# Fitting a nanobody to a DUF2442 domain protein

The most distinctive residue of this site is a helical aspartate on the target, which the starting nanobody surrounds with hydrogen bonds from CDR1 and CDR3. The target is a DUF2442 domain-containing protein from Pseudomonadota, or possibly one domain of it.

Target sequence: MPPWKALELDWEVVEARVLAHGVFKVKFADGLEGVVRFAPSAYRGVFAKLRDPAEFNKLYVNDYFVTWPGELDLAPDAMHHFIKESGEWLLQ

Starting nanobody: QVQLQESGGGLVQAGGSLRLSCAVSGISVSLANLYWYRQAPGKQRELVAIITSSGRIEYADSAKGRFTISRDNTKNTVYLQMDNLKPEDTAVYYCNAHFQPLSYWGQGTQVTVSS

Computed backbone of the complex, before any changes:
């Protein structure tokens, strides 16, 4: 038990794994698990590069955040919220 | 584009105070959840303080009673007032904003507390 982690958040991401292009599974520190899914319409703006499966597959967890290279971080509080309600977060 | 810029860090003796600022552009701080994190050398980033869009505030146990998060919606700026600083507070402090679907980070400001 690390003493430096005094404030524990339910939405801290501890694991993320790509399941398919546009779909990844995530596990939170509170034990919640679920799926994040990209609709075809989501591949625009800062997400446009992820239309390429090779770029999508570079997803990793950095200090409890899901991210892609270039500091493309998803908001984990929103992710946790939607997964808690329905088992998935659909990005559109 | 969204940008977060921290300022106000520096060298201070134990027991002293610093006020960190995070200037935000591209989003309204009133619509975001705002966080201060810190990262000491060789450690993972740790959450220090939260202020949500609704104004709810929370602190890490190590910060309670010593640090105060606040925001000024007219200046679009978030603050961390740090009092009674300790050497253990030495870290790079990061401002973080969650504005769905993305999380945005500042570049960090160094706080060094000497004994």
């Amino acid at each position: 038990m690390p003493p430096w982690k005094a404030l524990e958040l339910d939405w801290e991401v501890v694991e993320a794994r790509v399941l398919a292009h546009g779909v990844f599974k995530v596990k939170f520190a509170d034990g919640l698990e679920g799926v994040v899914r990209f609709a075809p319409s989501a591949y625009r703006g800062v997400f446009a590069k992820l239309r390429d499966p090779a770029e999508f597959n570079k997803l990793y967890v950095n200090d409890y955040f899901v991210t892609w290279p270039g500091e493309l971080d998803l908001a984990p509080d929103a992710m946790h919220h939607f997964i808690k309600e329905s088992g998935e977060w659909l990005l559109q | 584009q969204v940008q977060l810029q921290e300022s106000g860090g520096g060298l201070v003796q134990a027991g002293g105070s610093l006020r960190l600022s995070c200037a935000v552009s591209g989003i309204s701080v009133s619509l975001a959840n705002l966080y201060w994190y810190r990262q000491a050398p060789g450690k993972q980033r740790e959450l220090v303080a939260i202020i949500t869009s609704s104004g709810r505030i929370e602190y890490a146990d190590s910060a309670k009673g010593r640090f105060t998060i606040s925001r000024d919606n007219t200046k679009n700026t978030v603050y961390l007032q740090m009092d009674n600083l300790k050497p253990e507070d030495t870290a790079v402090y990061y401002c973080n904003a969650h504005f769905q679907p993305l999380s945005y980070w500042g570049q960090g400001t160094q706080v060094t507390v000497s004994s």

None of these binders has been made or tested; all structures and binding effects are predicted. Numbering runs sequentially along each chain and follows no antibody scheme.

At the start, the binder's CDR3 makes backbone hydrogen bonds with target Asp73 and Ala75, CDR1 meets target Trp11 and Asp77, and the framework covers target Phe65 and part of the target's N-terminal stretch.

## Round 1: Pro101 to Ala

Binder Pro101, in CDR3, rests against target Phe47 and Trp89, and its backbone hydrogen-bonds to that of target Ala75. Judged against the starting design, the Ala variant's predicted hold on the target is looser.

Ala keeps those contacts, but neighboring binder Gln100 comes away from target Ala78 and Phe82. Removing the proline ring probably costs both nonpolar surface and loop stiffness.

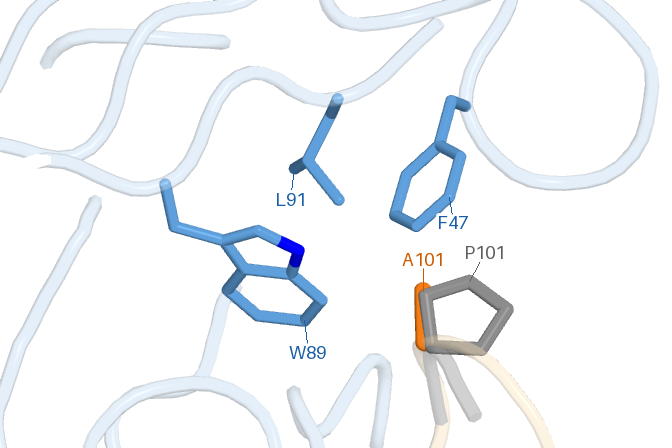
Pro101 (gray) to Ala (orange), with target Phe47, Trp89 and Leu91 in blue. These views use one predicted model apiece and draw its polar contacts as dashes; the discussion ignores those that don't recur across predictions.

## Round 2: Pro101 to Val

The same proline, against target Phe47 and Trp89, now becomes Val. The predicted affinity trails that of the starting design.

Val retains the proline's partners and adds target Leu91. However, binder Gln100 again loses its packing, and binder Asp61 leaves target Ala6. Hydrophobic bulk alone seems insufficient, perhaps because a branch next to the backbone suits this loop poorly.

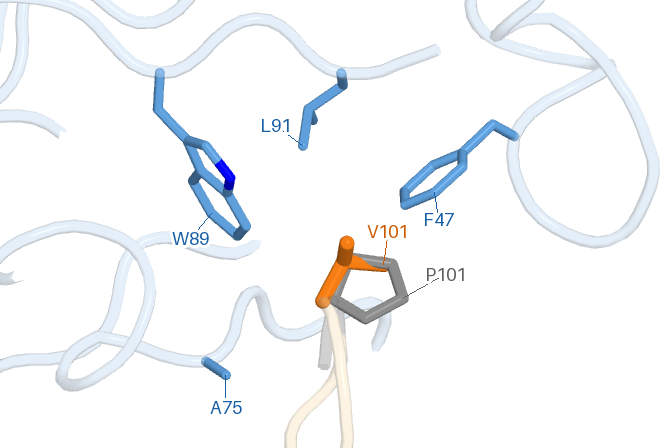
Pro101 to Val, with target Phe47, Ala75, Trp89 and Leu91.

## Round 3: Leu102 to Met

Binder Leu102, next along CDR3, leans on target Phe47. Going by the prediction, I'd call Met a loser for binding.

Met keeps that contact and reaches target Val46, Leu72 and Asp73, while binder Asp61 leaves target Ala6. The wider reach doesn't explain the loss, though a flexible Met may cost more to fix in place.

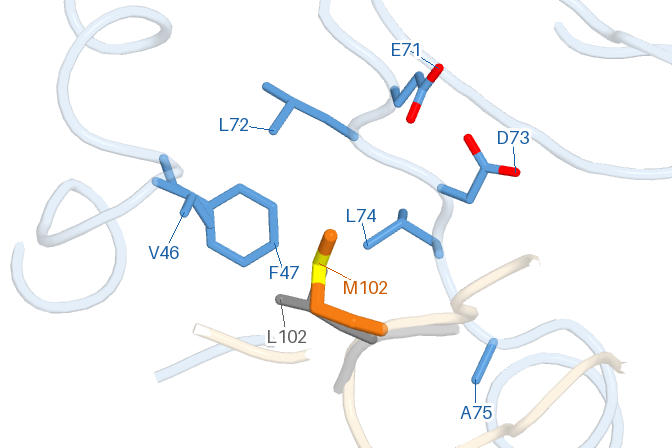
Leu102 to Met, near target Val46, Phe47, Leu72 and Asp73.

## Round 4: His98 to Arg, Pro101 to Lys, Ser103 to Ala

All three sit in the binder's CDR3. His98 hydrogen-bonds to target Asp77 and touches target Trp11, Phe65, Ala75 and Pro76. Pro101 meets target Phe47 and Trp89, and Ser103 meets target Phe65 and Asp73. Given these substitutions, the model expects greatly diminished binding.

No reliable bound arrangement emerges. Two long, positive side chains may overcrowd the loop, but this round cannot apportion blame.

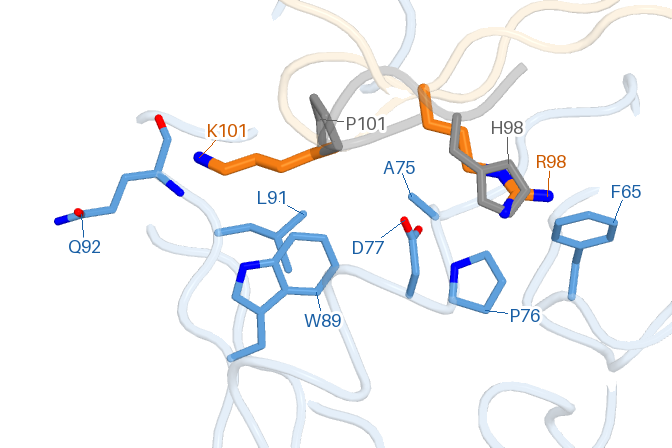
Pro101 to Lys and His98 to Arg, with target Phe65, Asp77, Trp89 and Leu91.

## Round 5: Ser103 to Thr

Binder Ser103 lies against target Phe65 and Asp73, pairing with the latter backbone to backbone. Predicted affinity with Thr: reduced.

The backbone bond survives, but Thr trades target Phe65 for Leu74 and Ala75. Binder His98 also loses that phenylalanine, and some framework packing goes. The extra methyl probably nudges CDR3 out of place.

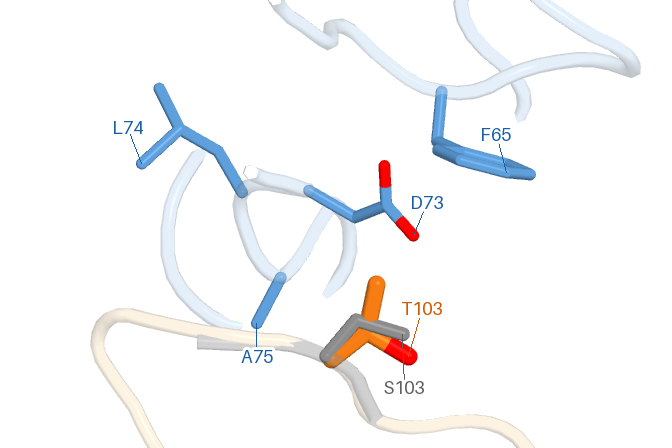
Ser103 to Thr, with target Phe65, Asp73, Leu74 and Ala75.

## Round 6: Pro101 to Gly

Gly replaces the binder proline that faces target Phe47 and Trp89. Against the starting design, still the best so far, the modelled hold is much looser.

The complex cannot be placed with confidence. Gly offers those aromatic rings no side chain and frees the backbone, plausibly exaggerating what Ala does.

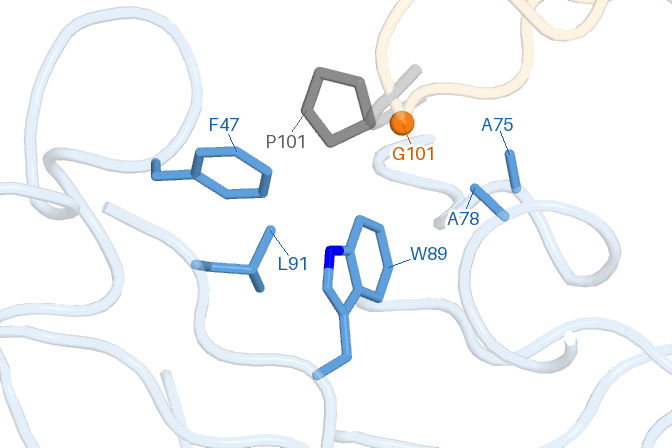
Pro101 to Gly, beside target Phe47, Ala75 and Trp89.

## Round 7: Ile50 to Trp, Asn96 to Ile, Pro101 to Val

Binder Ile50, in CDR2, contacts target Leu7. In CDR3, Asn96 grazes target Phe65, and Pro101 sits on target Phe47 and Trp89. The affinity computed for this trio falls far behind that of the best design so far.

There is no trustworthy complex to inspect. Val101 is already unfavorable alone, and the other two may add crowding.

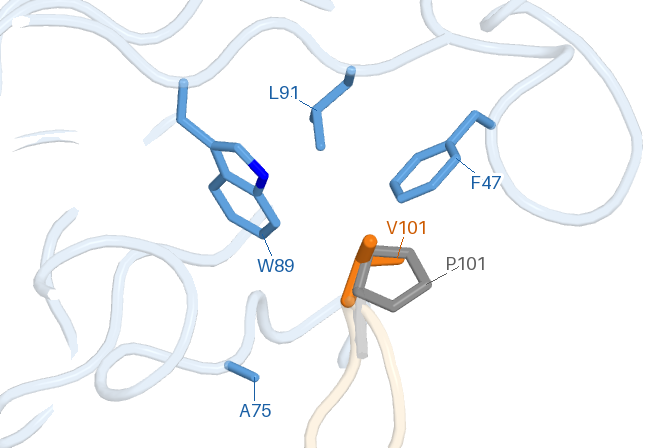
Pro101 to Val, one of this round's substitutions, with target Phe47, Trp89 and Leu91.

## Round 8: Ser103 to Ala

This removes the hydroxyl from binder Ser103, next to target Phe65 and Asp73. I'd call Ala a predicted winner for binding, and it carries forward.

Ala still touches target Phe65 and keeps the backbone bond to target Asp73, though it no longer packs against that aspartate. A small nonpolar group likely suits the aromatic ring and avoids stripping water from a hydroxyl. Ala103 now looks an unlikely culprit in round 4.

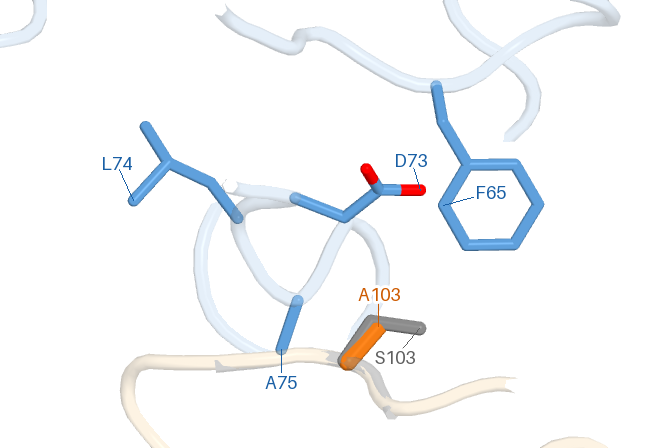
Ser103 to Ala, with target Phe65, Asp73, Leu74 and Ala75.

## Round 9: His98 to Arg

In the Ala103 design, binder His98 touches target Trp11, Phe65 and Pro76 and hydrogen-bonds to target Asp77. Given Arg, the model expects sharply diminished binding.

Arg keeps most of that packing and forms a salt bridge with the aspartate, so the contacts alone don't explain the drop. New distant contacts with target Trp4 and Leu7 suggest that the nanobody shifts to accommodate the longer side chain.

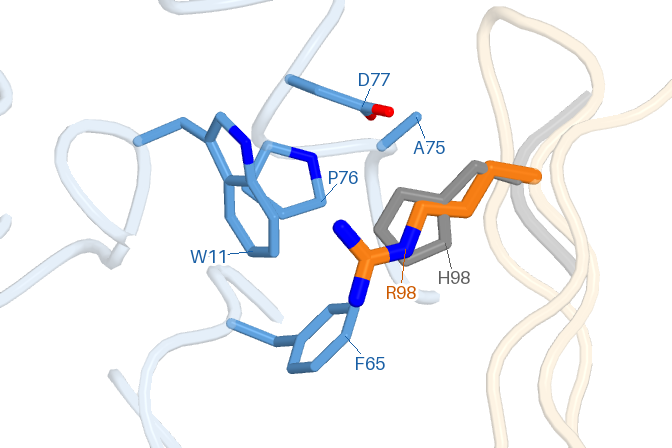
His98 to Arg, among target Trp11, Phe65, Pro76 and Asp77.

## Round 10: His98 to Asn

Asn replaces the same binder histidine, set between target Trp11, Phe65, Pro76 and Asp77. Expected affinity after the substitution: reduced.

Asn preserves the hydrogen bond to target Asp77 and touches target Ala75, but loses the other three residues. That bond apparently cannot make up for the missing ring.

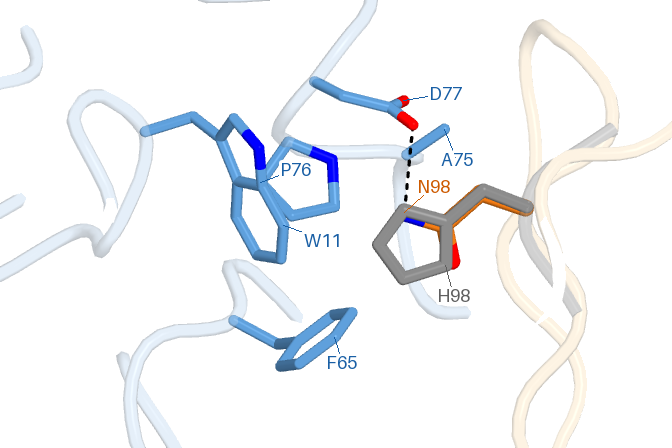
His98 to Asn, with target Trp11, Phe65, Ala75 and Asp77.

## Round 11: Tyr35 to Trp, Tyr59 to Phe, Leu102 to Val

Binder Tyr35, in CDR1, lies against target Trp11 and hydrogen-bonds to target Asp77. Binder Tyr59, in CDR2, brushes target Leu7, and binder Leu102 meets target Phe47. Compared with the best design so far, this variant's predicted grip is far looser.

Trp35 touches both old partners without the hydrogen bond, and binder His98 loses target Trp11. Phe59 remains peripheral, and Val102 keeps target Phe47. I suspect the bulky Trp, though this round doesn't isolate it.

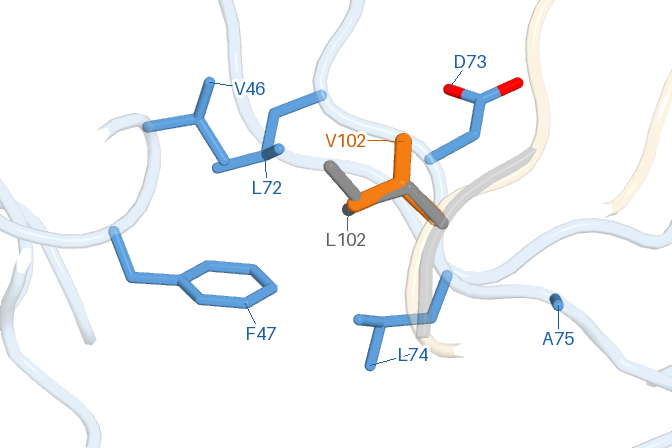
Leu102 to Val, one of this round's substitutions, near target Val46, Phe47 and Leu72.

## Round 12: Tyr35 to Arg

Here only binder Tyr35 changes, beside target Trp11 and Asp77. The modelled affinity with Arg trails that of the best design so far by a wide margin.

Arg touches target Trp11 but makes no salt bridge with target Asp77. It probably leaves an unpaired charge in a largely nonpolar spot.

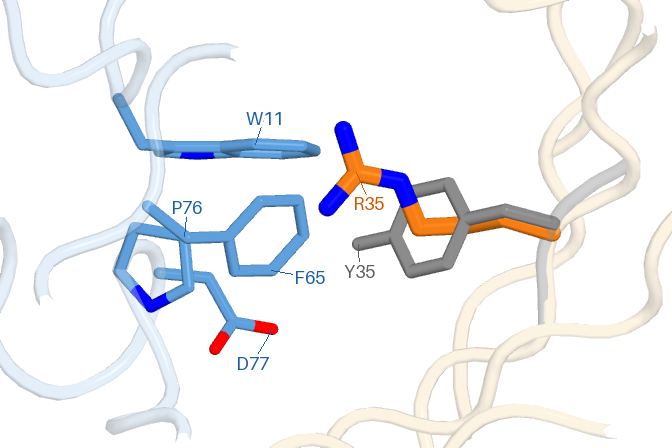
Tyr35 to Arg, with target Trp11, Phe65, Pro76 and Asp77.

## Round 13: Tyr35 to Leu

Leu replaces the same tyrosine, whose ring meets target Trp11 and whose hydroxyl meets target Asp77. On predicted binding, I'd call this a winner, and Leu35 joins Ala103 in the best design so far.

Leu keeps only the tryptophan contact, so the hydrogen bond appears dispensable. A compact hydrophobe may simply fit better, while binder Asn33 and His98 can still satisfy the aspartate.

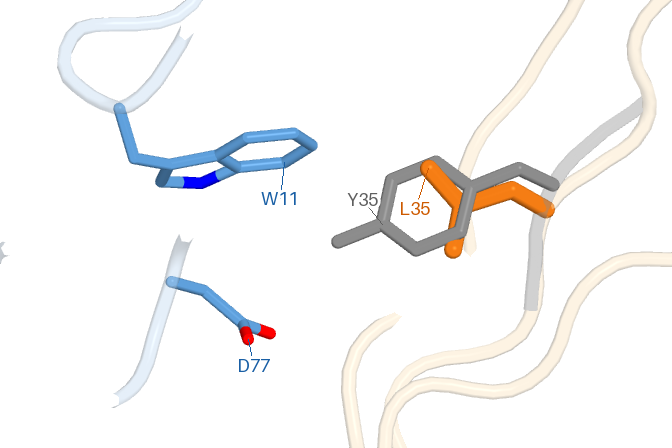
Tyr35 to Leu, with target Trp11 and Asp77.

## Round 14: His98 to Val

With Leu35 in place, binder His98 still contacts target Trp11, Phe65, Pro76 and Asp77. Given Val, the model expects essentially unaltered binding, and His stays.

Val touches only target Ala75, while binder Ile50 gains target Leu9. The contacts don't readily explain the tie. Nearby repacking may compensate, and since Arg and Asn were tried alongside Tyr35, the comparison with them is imperfect.

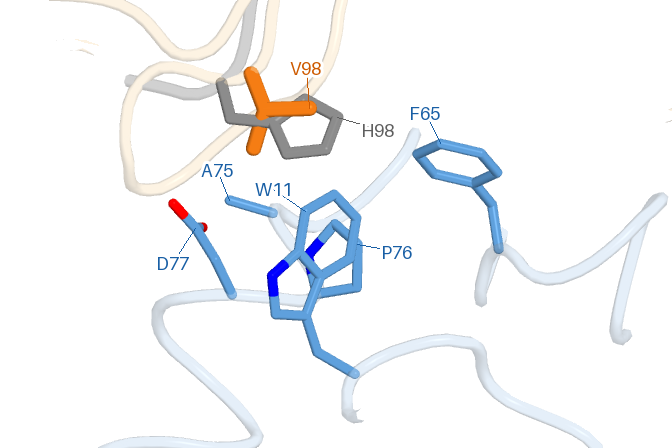
His98 to Val, among target Trp11, Phe65, Ala75 and Asp77.

## Round 15: Leu35 to Trp

Binder Leu35 rests on target Trp11. Computed affinity after the change to Trp: greatly reduced.

The new ring touches target Trp11, but binder His98 loses that residue, as in round 11, and binder Leu47 loses target Leu7. The indole likely props the surfaces apart.

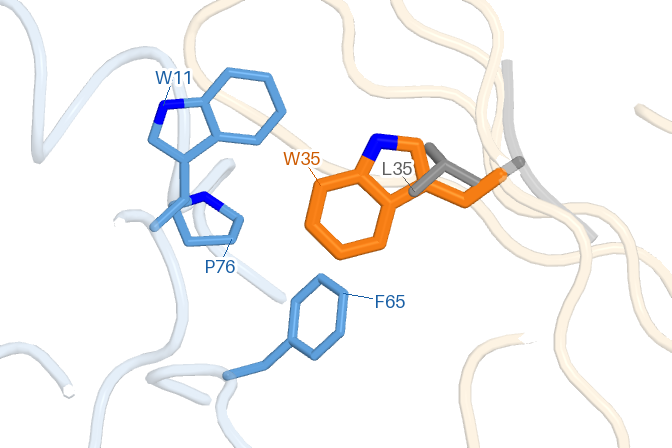
Leu35 to Trp, with target Trp11, Phe65 and Pro76.

## Round 16: Ala103 to Phe

Binder Ala103 touches target Phe65 and bonds to the backbone of target Asp73. Judged against the best design so far, the Phe variant's predicted hold is much looser.

No dependable binding geometry results. With Ala favored over Ser, and Ser over Thr, the likeliest reason is lack of room where the backbones pair.

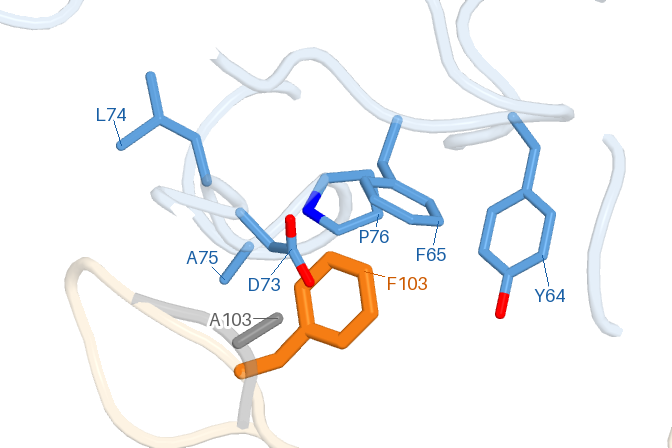
Ala103 to Phe, near target Tyr64, Phe65, Asp73 and Pro76.

## Round 17: Thr52 to Tyr, Ile57 to Thr, Tyr59 to Asn

In the binder's CDR2, Thr52 and Ile57 make no consistent target contact, and Tyr59 skims target Leu7. The predicted affinity of this combination exceeds that of the best design so far, and all three carry forward.

Tyr52 only grazes target Leu9, Asn59 grazes target Leu7, and Thr57 stays clear. The new contacts are in the framework: binder Arg38 packs against target Trp4, while binder Glu46 hydrogen-bonds to that tryptophan and touches target Ala6. The benefit may be indirect, and no single substitution can claim it.

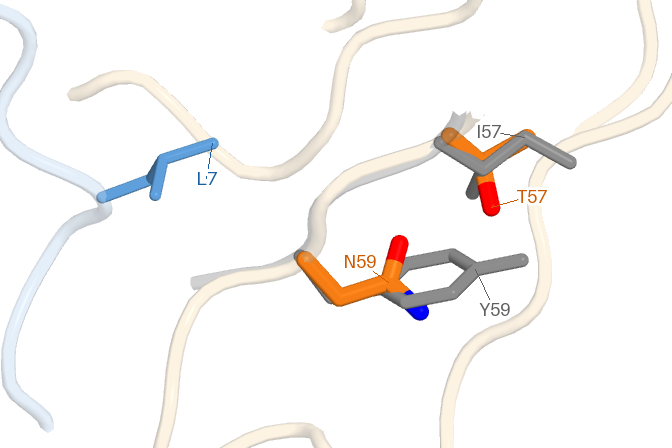
Tyr59 to Asn and Ile57 to Thr, with target Leu7.

## Round 18: Pro101 to Arg

Binder Pro101 still meets target Phe47 and Trp89 and bonds to target Ala75. I'd call Arg about neutral for predicted binding, so Pro stays.

Arg keeps these contacts and adds target Leu91, but approaches the like-charged target Arg44. Its long hydrocarbon stem may offset that repulsion. Binder Gln100 loses its packing here too, so that loss alone is unlikely to explain rounds 1 and 2, although the surrounding design has changed.

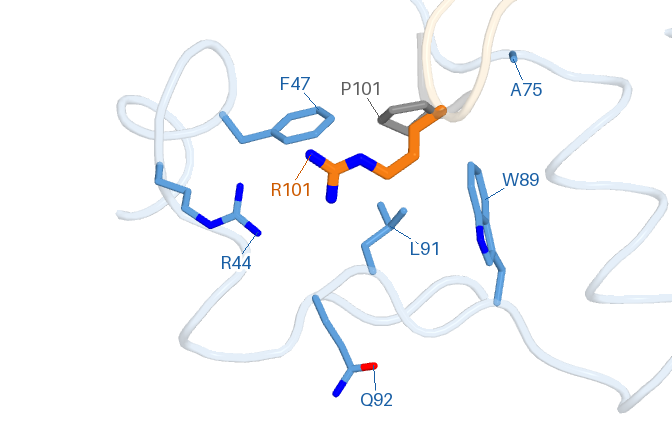
Pro101 to Arg, with target Arg44, Phe47, Trp89 and Leu91.

## The resulting design and what the target wants

The best design overall carries Tyr35 to Leu, Thr52 to Tyr, Ile57 to Thr, Tyr59 to Asn and Ser103 to Ala. It is predicted to bind far better than the start, with a confidently modelled interface.

Final nanobody: QVQLQESGGGLVQAGGSLRLSCAVSGISVSLANLLWYRQAPGKQRELVAIIYSSGRTENADSAKGRFTISRDNTKNTVYLQMDNLKPEDTAVYYCNAHFQPLAYWGQGTQVTVSS

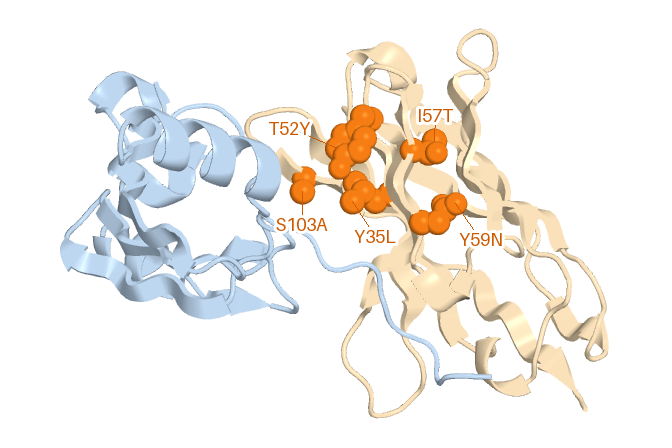
The final complex, with the target pale blue, the binder pale orange and the changed side chains as orange spheres.

The predictions favor a CDR3 that pairs with the backbone of target Asp73 and Ala75. On the binder, that goes with a tiny nonpolar Ala103 against target Phe65, Leu102 on target Phe47, and Pro101 against target Phe47 and Trp89. At binder position 35, they favor a medium hydrophobe on target Trp11. Binder His98 links that tryptophan to target Asp77, although Val ties with it, as Arg does with Pro101. The CDR2 substitutions are favored as a set, along with closer framework contact around target Trp4.

The predictions argue against Trp or Arg at binder position 35, Arg or Asn at 98, Gly, Ala or Val at 101, Met at 102, and Thr or Phe at 103. Around target Asp77 in particular, they favor a side chain that fits over one that merely supplies the opposite charge.